Client: What is the target, and where is its site?

Consultant: It is a Rieske domain-containing protein from Zunongwangia, possibly just one domain of it. The site is a patch of loops. Every structure and binding outcome here is a computed prediction, and none comes from an experiment.

Client: The target sequence is: MKRFLFYSLLSILITGCSASDDGRYNNPNLVDVNFQYRINIESAEFNQLQFPGNQVAIYYEGVGIGGVVVYNVNNDLYLAYELSDPNHIPNPNCPGMTMNGIEATCSCEGNVYNIVTGEQVEGDGEYAMKAYRVETNGRLITISN

The starting design, an 86-residue minibinder, is: NEYQERMKERLELYRDVLVKIVGEERTDEVAEEFKRTMDLKKAIEFFEEVKERVNEKWPELTPEERVDYFRFPHFMERVKEYVENQ

In silico complex, binder last:
Amino acid sequence: MKRFLFYSLLSILITGCSASDDGRYNNPNLVDVNFQYRINIESAEFNQLQFPGNQVAIYYEGVGIGGVVVYNVNNDLYLAYELSDPNHIPNPNCPGMTMNGIEATCSCEGNVYNIVTGEQVEGDGEYAMKAYRVETNGRLITISN
Amino acid sequence: NEYQERMKERLELYRDVLVKIVGEERTDEVAEEFKRTMDLKKAIEFFEEVKERVNEKWPELTPEERVDYFRFPHFMERVKEYVENQ
């Protein structure tokens, strides 16, 4: 009887822990949304992404929560960040941060983030910007979560 | 045109969140009128009405419904740009 109870308790603990282990970015302010969006850097809308140091913000339905900014680090590496401010729950009056150069600004709170690092540069929030997965074949960039 | 078909689809897709913000009767009235007229300017006016009411209803929305709401204004900004460039 003792050994059956011991195994039952151990089994419960193992299964409970695995469900919560997927949180590389644990931010209760931002709901995880599944999406995939593909852009062509040869198109007029996205051709700035052919050049390192440039960015394009995307405020399209189904692309992130409040939007996504894509940044060209170099010819082989792109970054993508969520444009919803990570340091407050979503607010209908500021649905996505706006870009000025490499800085993302939340108009509601005055928080400012550097999209090269994802780190806050104005404000004292706890969370960095939420990064998304980026894949490229040189011409096409696929952003996903 | 593409925006007119997409607007018809979005009014159906986001009906549940729109109902919570402006009510079932108003939401359904707008959706039926849009099916008949395909009038994007009227749809933009409805979006402004939704924006006027959303702050009051915001605490009543689930986290997922709040995400659905943000998808609507992103689409509507594209619609506004299209209409302004006609």

The first trial puts valine in place of the binder's Asn55, on helix 3. Does that compromise binding?

Consultant: The starting design has no reliable placement on the target, so its residues have no assignable contacts. Yes, predicted binding suffers. The variant is also unplaced, leaving the cause open.

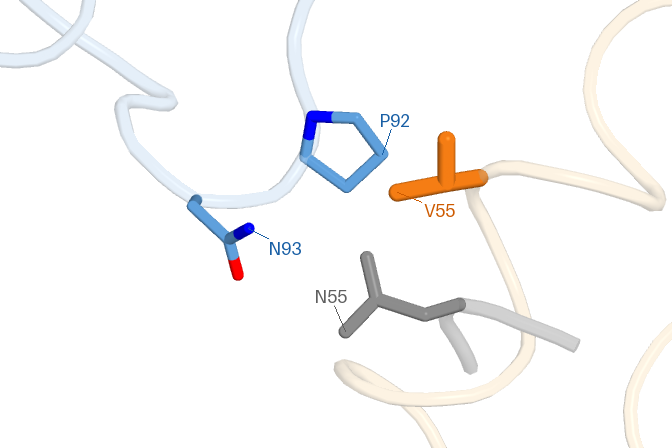
Valine in place of Asn55, near target Pro92 and Asn93, with the old side chain gray, the new one orange and target residues blue. Only one of the repeated predictions is pictured each time, with dashes for its possible hydrogen bonds; some don't hold up in repeat predictions, and the text doesn't count them.

Client: Is glutamate in place of Phe70, on helix 4, worth pursuing?

Consultant: No, it is predicted to bind worse. No clear pose emerges, though trading an aromatic ring for a charge may remove useful hydrophobic surface.

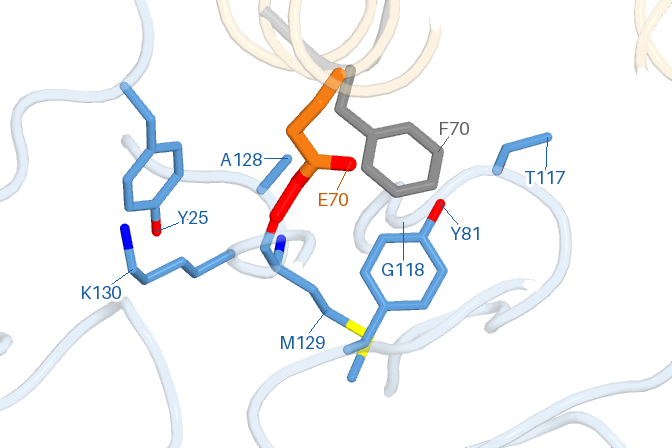
Glutamate in place of Phe70, with the binders overlaid and target residues including Tyr25, Tyr81 and Met129.

Client: Does tyrosine in place of Phe75, also on helix 4, make it bind better?

Consultant: No, modelled binding is worse. The swap only adds a hydroxyl, and without a dependable pose its cost is unexplained.

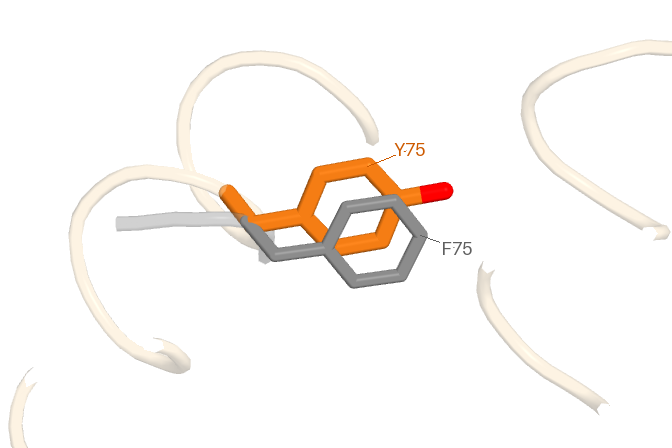
Tyrosine in place of Phe75, overlaid, with no target residue close enough to draw.

Client: What's the verdict on phenylalanine in place of Trp58, on helix 3?

Consultant: Unfavourable, with weaker predicted binding. Placement stays uncertain, but tryptophan's larger ring or its NH may matter.

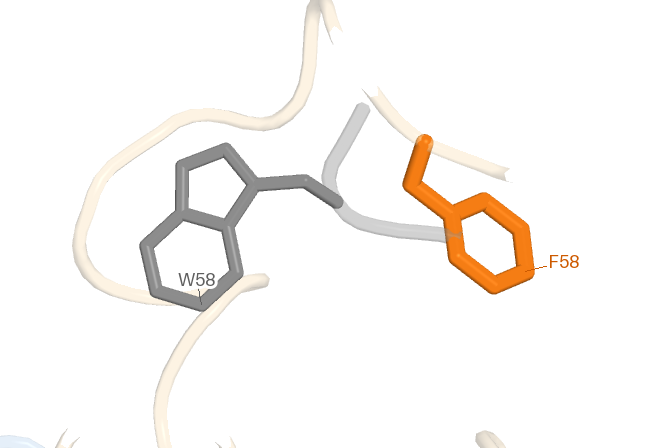
Phenylalanine in place of Trp58, overlaid, with no target residue nearby.

Client: Is the binder improved by asparagine in place of Arg78, on helix 4?

Consultant: It appears not; predicted binding hardly changes, and the binder still has no settled position. Arginine stays.

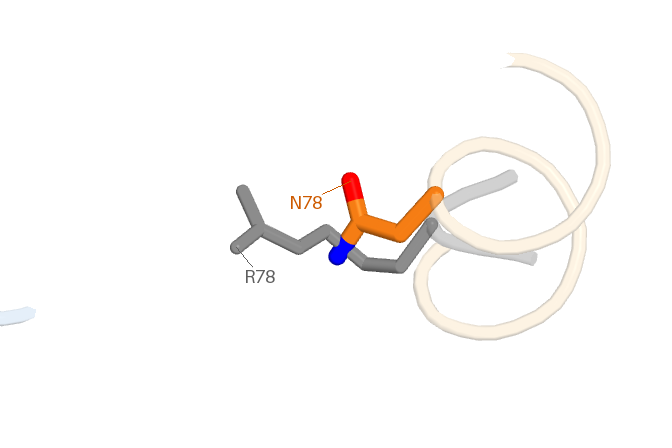
Asparagine in place of Arg78, overlaid, with no target residue in range.

Client: With tyrosine in place of Trp58, would the binder hold on more firmly?

Consultant: No, less firmly in the prediction, again without a trustworthy pose. An aromatic ring with a polar group apparently isn't enough to replace tryptophan. The starting sequence remains the working design.

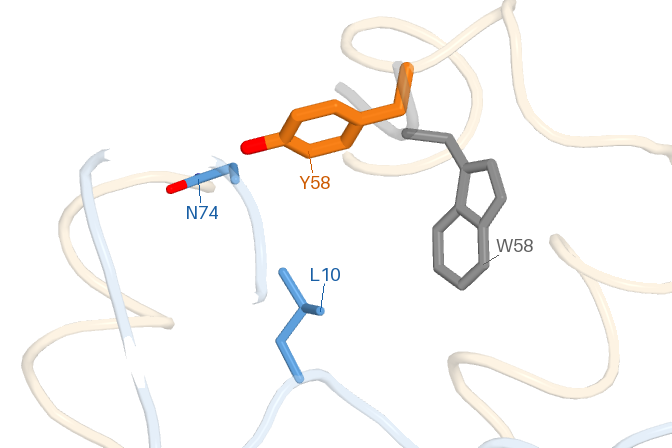
Tyrosine in place of Trp58, overlaid, with target Leu10 and Asn74.

Client: Does asparagine in place of Arg71, on helix 4, compromise binding?

Consultant: Arg71 has no contacts that can be trusted. No, the swap is a large predicted improvement, and the binder now takes a definite pose. Asn71 rests against target Glu61 and hydrogen-bonds to the backbone of target Gly62. Glycine leaves its backbone accessible, and a short amide probably fits there where a long arginine cannot. This becomes the working design.

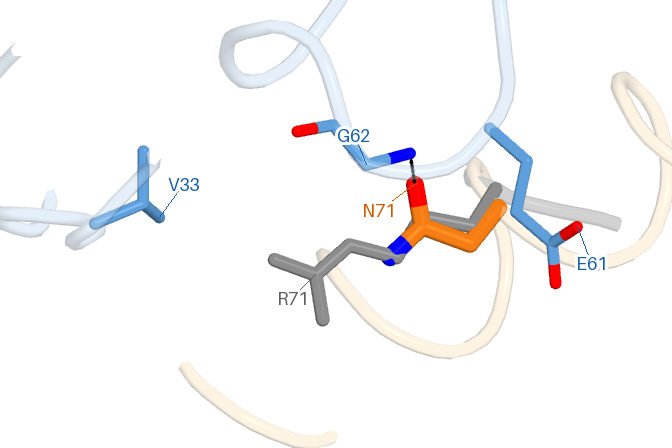
Asparagine in place of Arg71, with target Val33, Glu61 and Gly62.

Client: Is isoleucine in place of Trp58 worth pursuing?

Consultant: In the working design, Trp58 lies against target Pro90 and Pro92 and hydrogen-bonds to the Pro90 backbone. No, predicted binding is far worse, and the pose becomes uncertain. Isoleucine is hydrophobic, but has neither a flat face for the prolines nor a side-chain hydrogen-bond donor, which likely explains the loss.

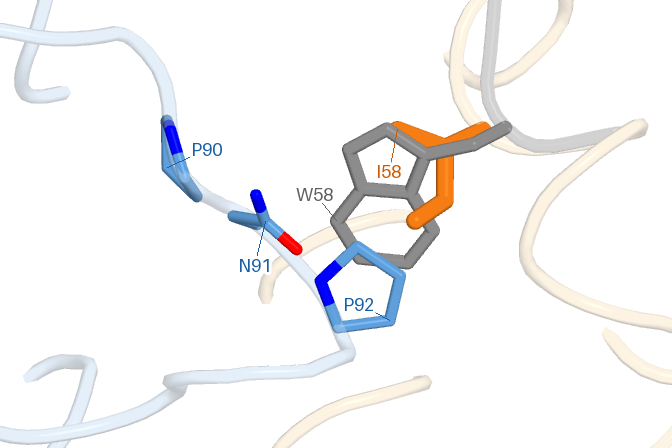
Isoleucine in place of Trp58, overlaid, with target Pro90, Asn91 and Pro92.

Client: Does valine in place of Phe70 make it bind better?

Consultant: Phe70 nestles among target Ile65, Pro90, Asn91, Pro92 and Pro95. No, computed binding drops. Valine reaches only Pro95, and binder His74 loses its hydrogen bond to the target's Tyr60 backbone. Binder Val67 and Tyr69 pick up target Val31 and Pro92 respectively, but apparently cannot make up for the missing ring.

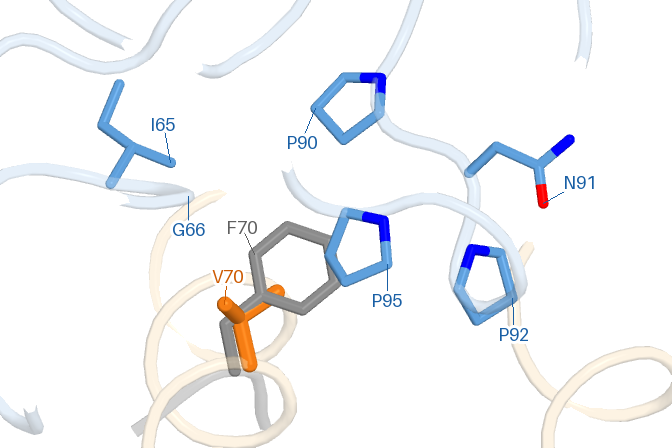
Valine in place of Phe70, with target residues including Ile65, Pro90, Pro92 and Pro95.

Client: What's the verdict on lysine in place of His74, on helix 4?

Consultant: His74 touches target Tyr59, Tyr60, Glu61 and Gly66, and bonds to the Tyr60 backbone. Favourable: predicted binding improves. Lysine keeps the packing with Tyr59, Tyr60 and Glu61, but hydrogen-bonds to the backbones of target Ile65 and Gly66. Its flexible reach probably suits that loop. Contact with target Pro92 also passes from binder Phe70 to Tyr69. Lys74 is carried forward.

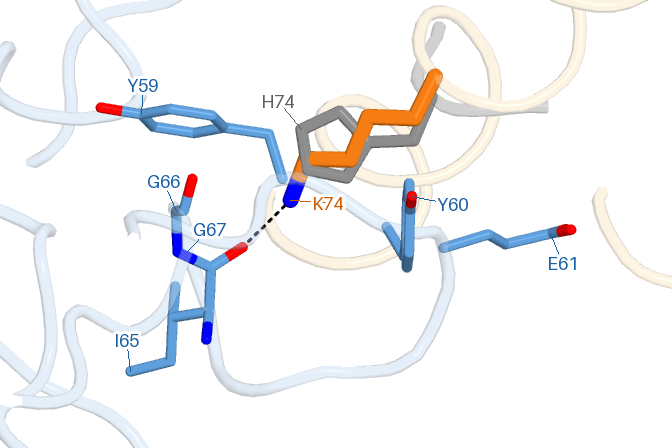
Lysine in place of His74, with target residues including Tyr59, Tyr60, Ile65 and Gly66.

Client: Is this working design improved by tyrosine in place of Trp58?

Consultant: Here Trp58 covers target Pro90, Asn91 and Pro92, still bonding to the Pro90 backbone. It appears not; modelled binding worsens sharply, and no reliable pose remains. Tyrosine can donate a hydrogen bond, but presumably from an unsuitable position and with too little ring surface.

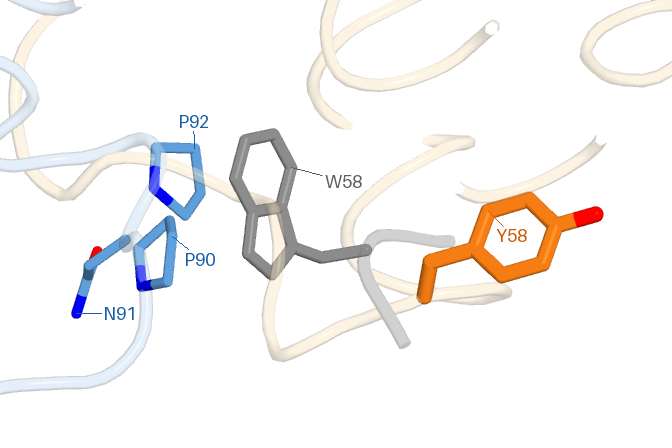
Tyrosine in place of Trp58, overlaid, with target Pro90, Asn91 and Pro92.

Client: With glutamine in place of Pro73, on helix 4, would it hold on more firmly?

Consultant: Pro73 makes no lasting contact with the target. Yes, more firmly, by prediction. Gln73 only grazes target Pro92 and Pro95. Binder Lys74 now leans on target Gly66 and moves its backbone hydrogen bond from there to target Val63. Proline lacks the backbone NH a helix uses, so the gain may come from a more regular helix rather than from glutamine's own contacts. Gln73 joins the working design.

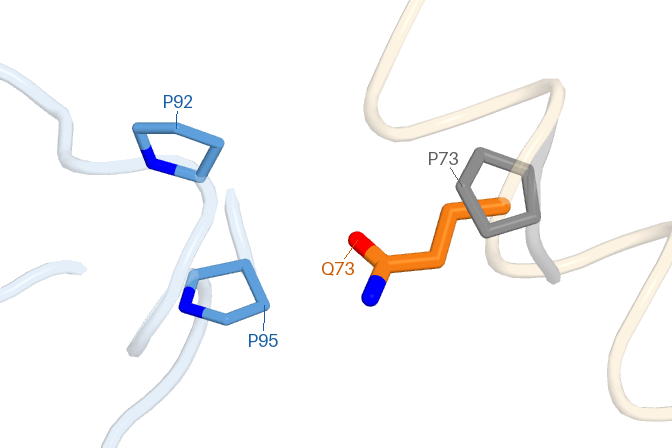
Glutamine in place of Pro73, with target Pro92 and Pro95.

Client: Does isoleucine in place of Val22, on helix 1, compromise binding?

Consultant: Val22 has no consistent partner on the target. No, predicted binding matches the working design. Isoleucine finds no partner either, so its extra carbon probably goes unnoticed. Valine stays.

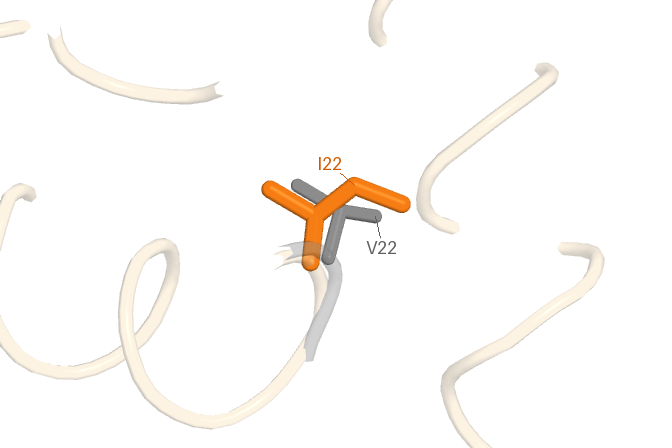
Isoleucine in place of Val22, with no target residue close enough to draw.

Client: Is glutamine in place of Lys74 worth pursuing?

Consultant: Lys74 lies along target Tyr59, Tyr60, Glu61 and Gly66, bonding to the Val63 and Ile65 backbones. Not for binding, which is predicted to be about unchanged. Glutamine keeps the tyrosine contacts and bonds to the Gly66 backbone. That suggests a flexible hydrogen-bond donor matters more here than positive charge. Lysine stays.

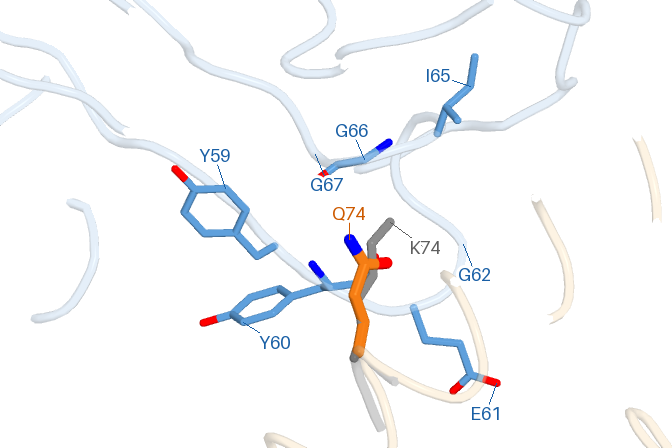
Glutamine in place of Lys74, with target residues including Tyr59, Tyr60, Glu61 and Gly66.

Client: Does histidine in place of Tyr14, on helix 1, make it bind better?

Consultant: Tyr14 hydrogen-bonds to target Glu61. No, computed binding stays about the same. Histidine makes no persistent contact, and binder Asn71 stops packing against Glu61. However, binder Arg6 gains a salt bridge to that glutamate, which may compensate. Tyrosine is kept.

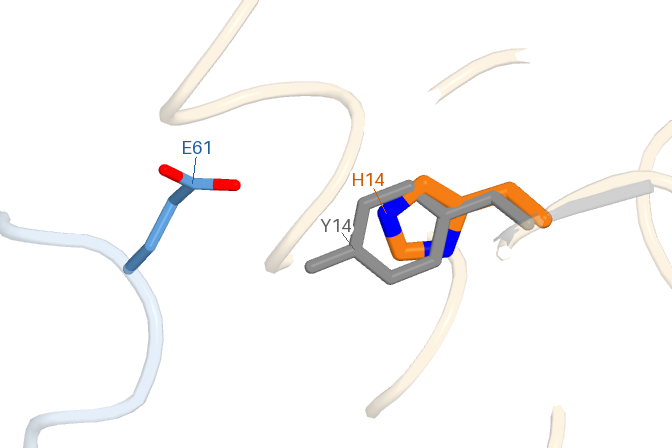
Histidine in place of Tyr14, with target Glu61.

Client: What's the verdict on tryptophan in place of Glu64, on helix 4?

Consultant: Glu64 just brushes target Val31. Neutral: expected binding is essentially unchanged. Tryptophan settles on nothing in the target, so extra bulk at this edge seems to offer little. Glutamate stays.

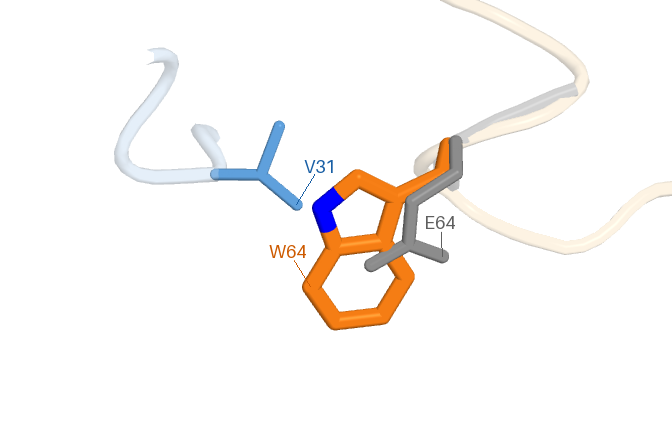
Tryptophan in place of Glu64, with target Val31.

Client: With Gln73 and Lys74 present, is the binder improved by isoleucine in place of Trp58?

Consultant: Trp58 still sits against target Pro90 and Pro92, with its bond to the Pro90 backbone. It appears not; predicted binding is far worse. Isoleucine retains only Pro92, and binder Phe70 loses target Ile65. Tryptophan may therefore help seat the neighbouring interface as well as supplying its own contacts.

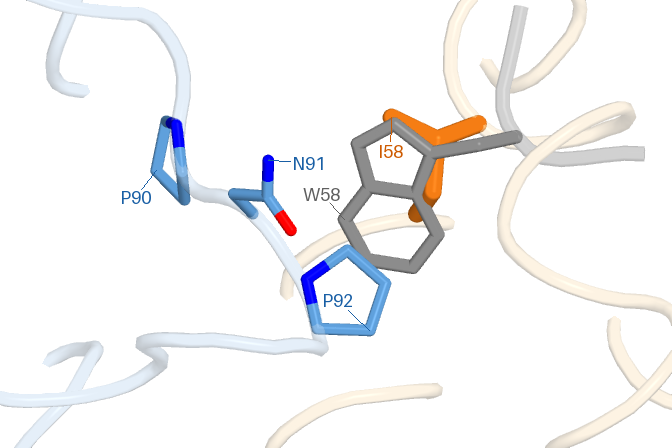
Isoleucine in place of Trp58, with target Pro90, Asn91 and Pro92.

Client: With aspartate in place of Phe70, would it hold on more firmly?

Consultant: Phe70 contacts target Ile65, Pro90, Asn91, Pro92 and Pro95. No, much less firmly in the model. Aspartate keeps no stable contact, and binder Lys74 loses its bond to target Val63, although binder Val67 gains target Val31. A charged group is costly to strip of water, and this largely nonpolar patch offers little in return. Together with glutamate and valine, it suggests the position needs both bulk and hydrophobicity.

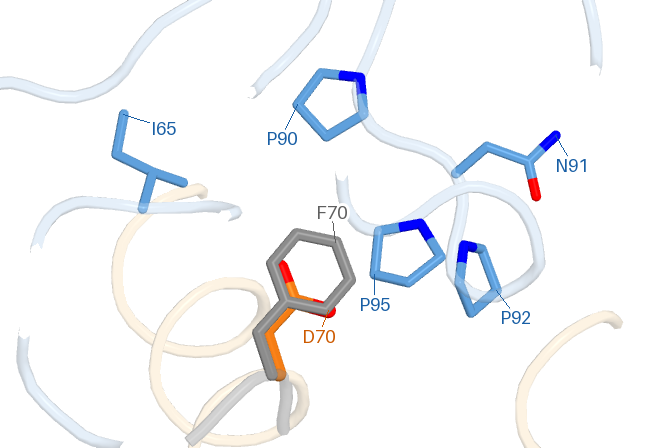
Aspartate in place of Phe70, with target Ile65, Pro90, Asn91, Pro92 and Pro95.

Client: Which design comes out best overall?

Consultant: The one with asparagine in place of Arg71, glutamine in place of Pro73 and lysine in place of His74. It is predicted to bind far better than the start, with a confidently modelled interface.

Its sequence is: NEYQERMKERLELYRDVLVKIVGEERTDEVAEEFKRTMDLKKAIEFFEEVKERVNEKWPELTPEERVDYFNFQKFMERVKEYVENQ

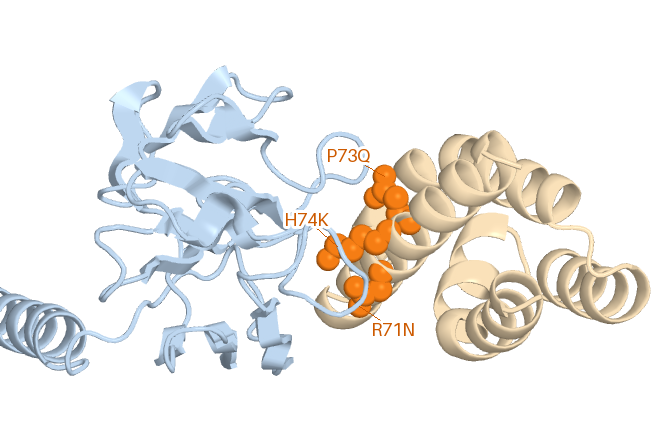
The whole final complex, with the target pale blue, the binder pale orange and the side chains that differ from the start as orange spheres.

Client: So what does this target want from a binder?

Consultant: The predictions favour large rings against the target's proline-rich loop. At binder position 58 that means tryptophan, which covers Pro90 and Pro92 and bonds to the backbone. At 70 it means phenylalanine, which spans that loop and target Ile65.

Against the target's glycine-rich loop, they favour side chains that hydrogen-bond to backbone: a short asparagine at 71, and a flexible lysine or glutamine at 74. Glutamine is preferred to proline at 73, probably for the helix's sake.

Around this core, binder Asn55 hydrogen-bonds to target Asn93, and binder Arg10 and Tyr14 engage target Glu61, though Tyr14 appears replaceable. The swaps at 22 and 64 make little predicted difference, as does the one at 78, tried only before a pose emerges.

The predictions argue against smaller residues at 58, even aromatic ones, and against small or acidic residues at 70, arginine at 71 and histidine at 74. Valine at 55 and tyrosine at 75 are also disfavoured, though that evidence comes only from the starting design.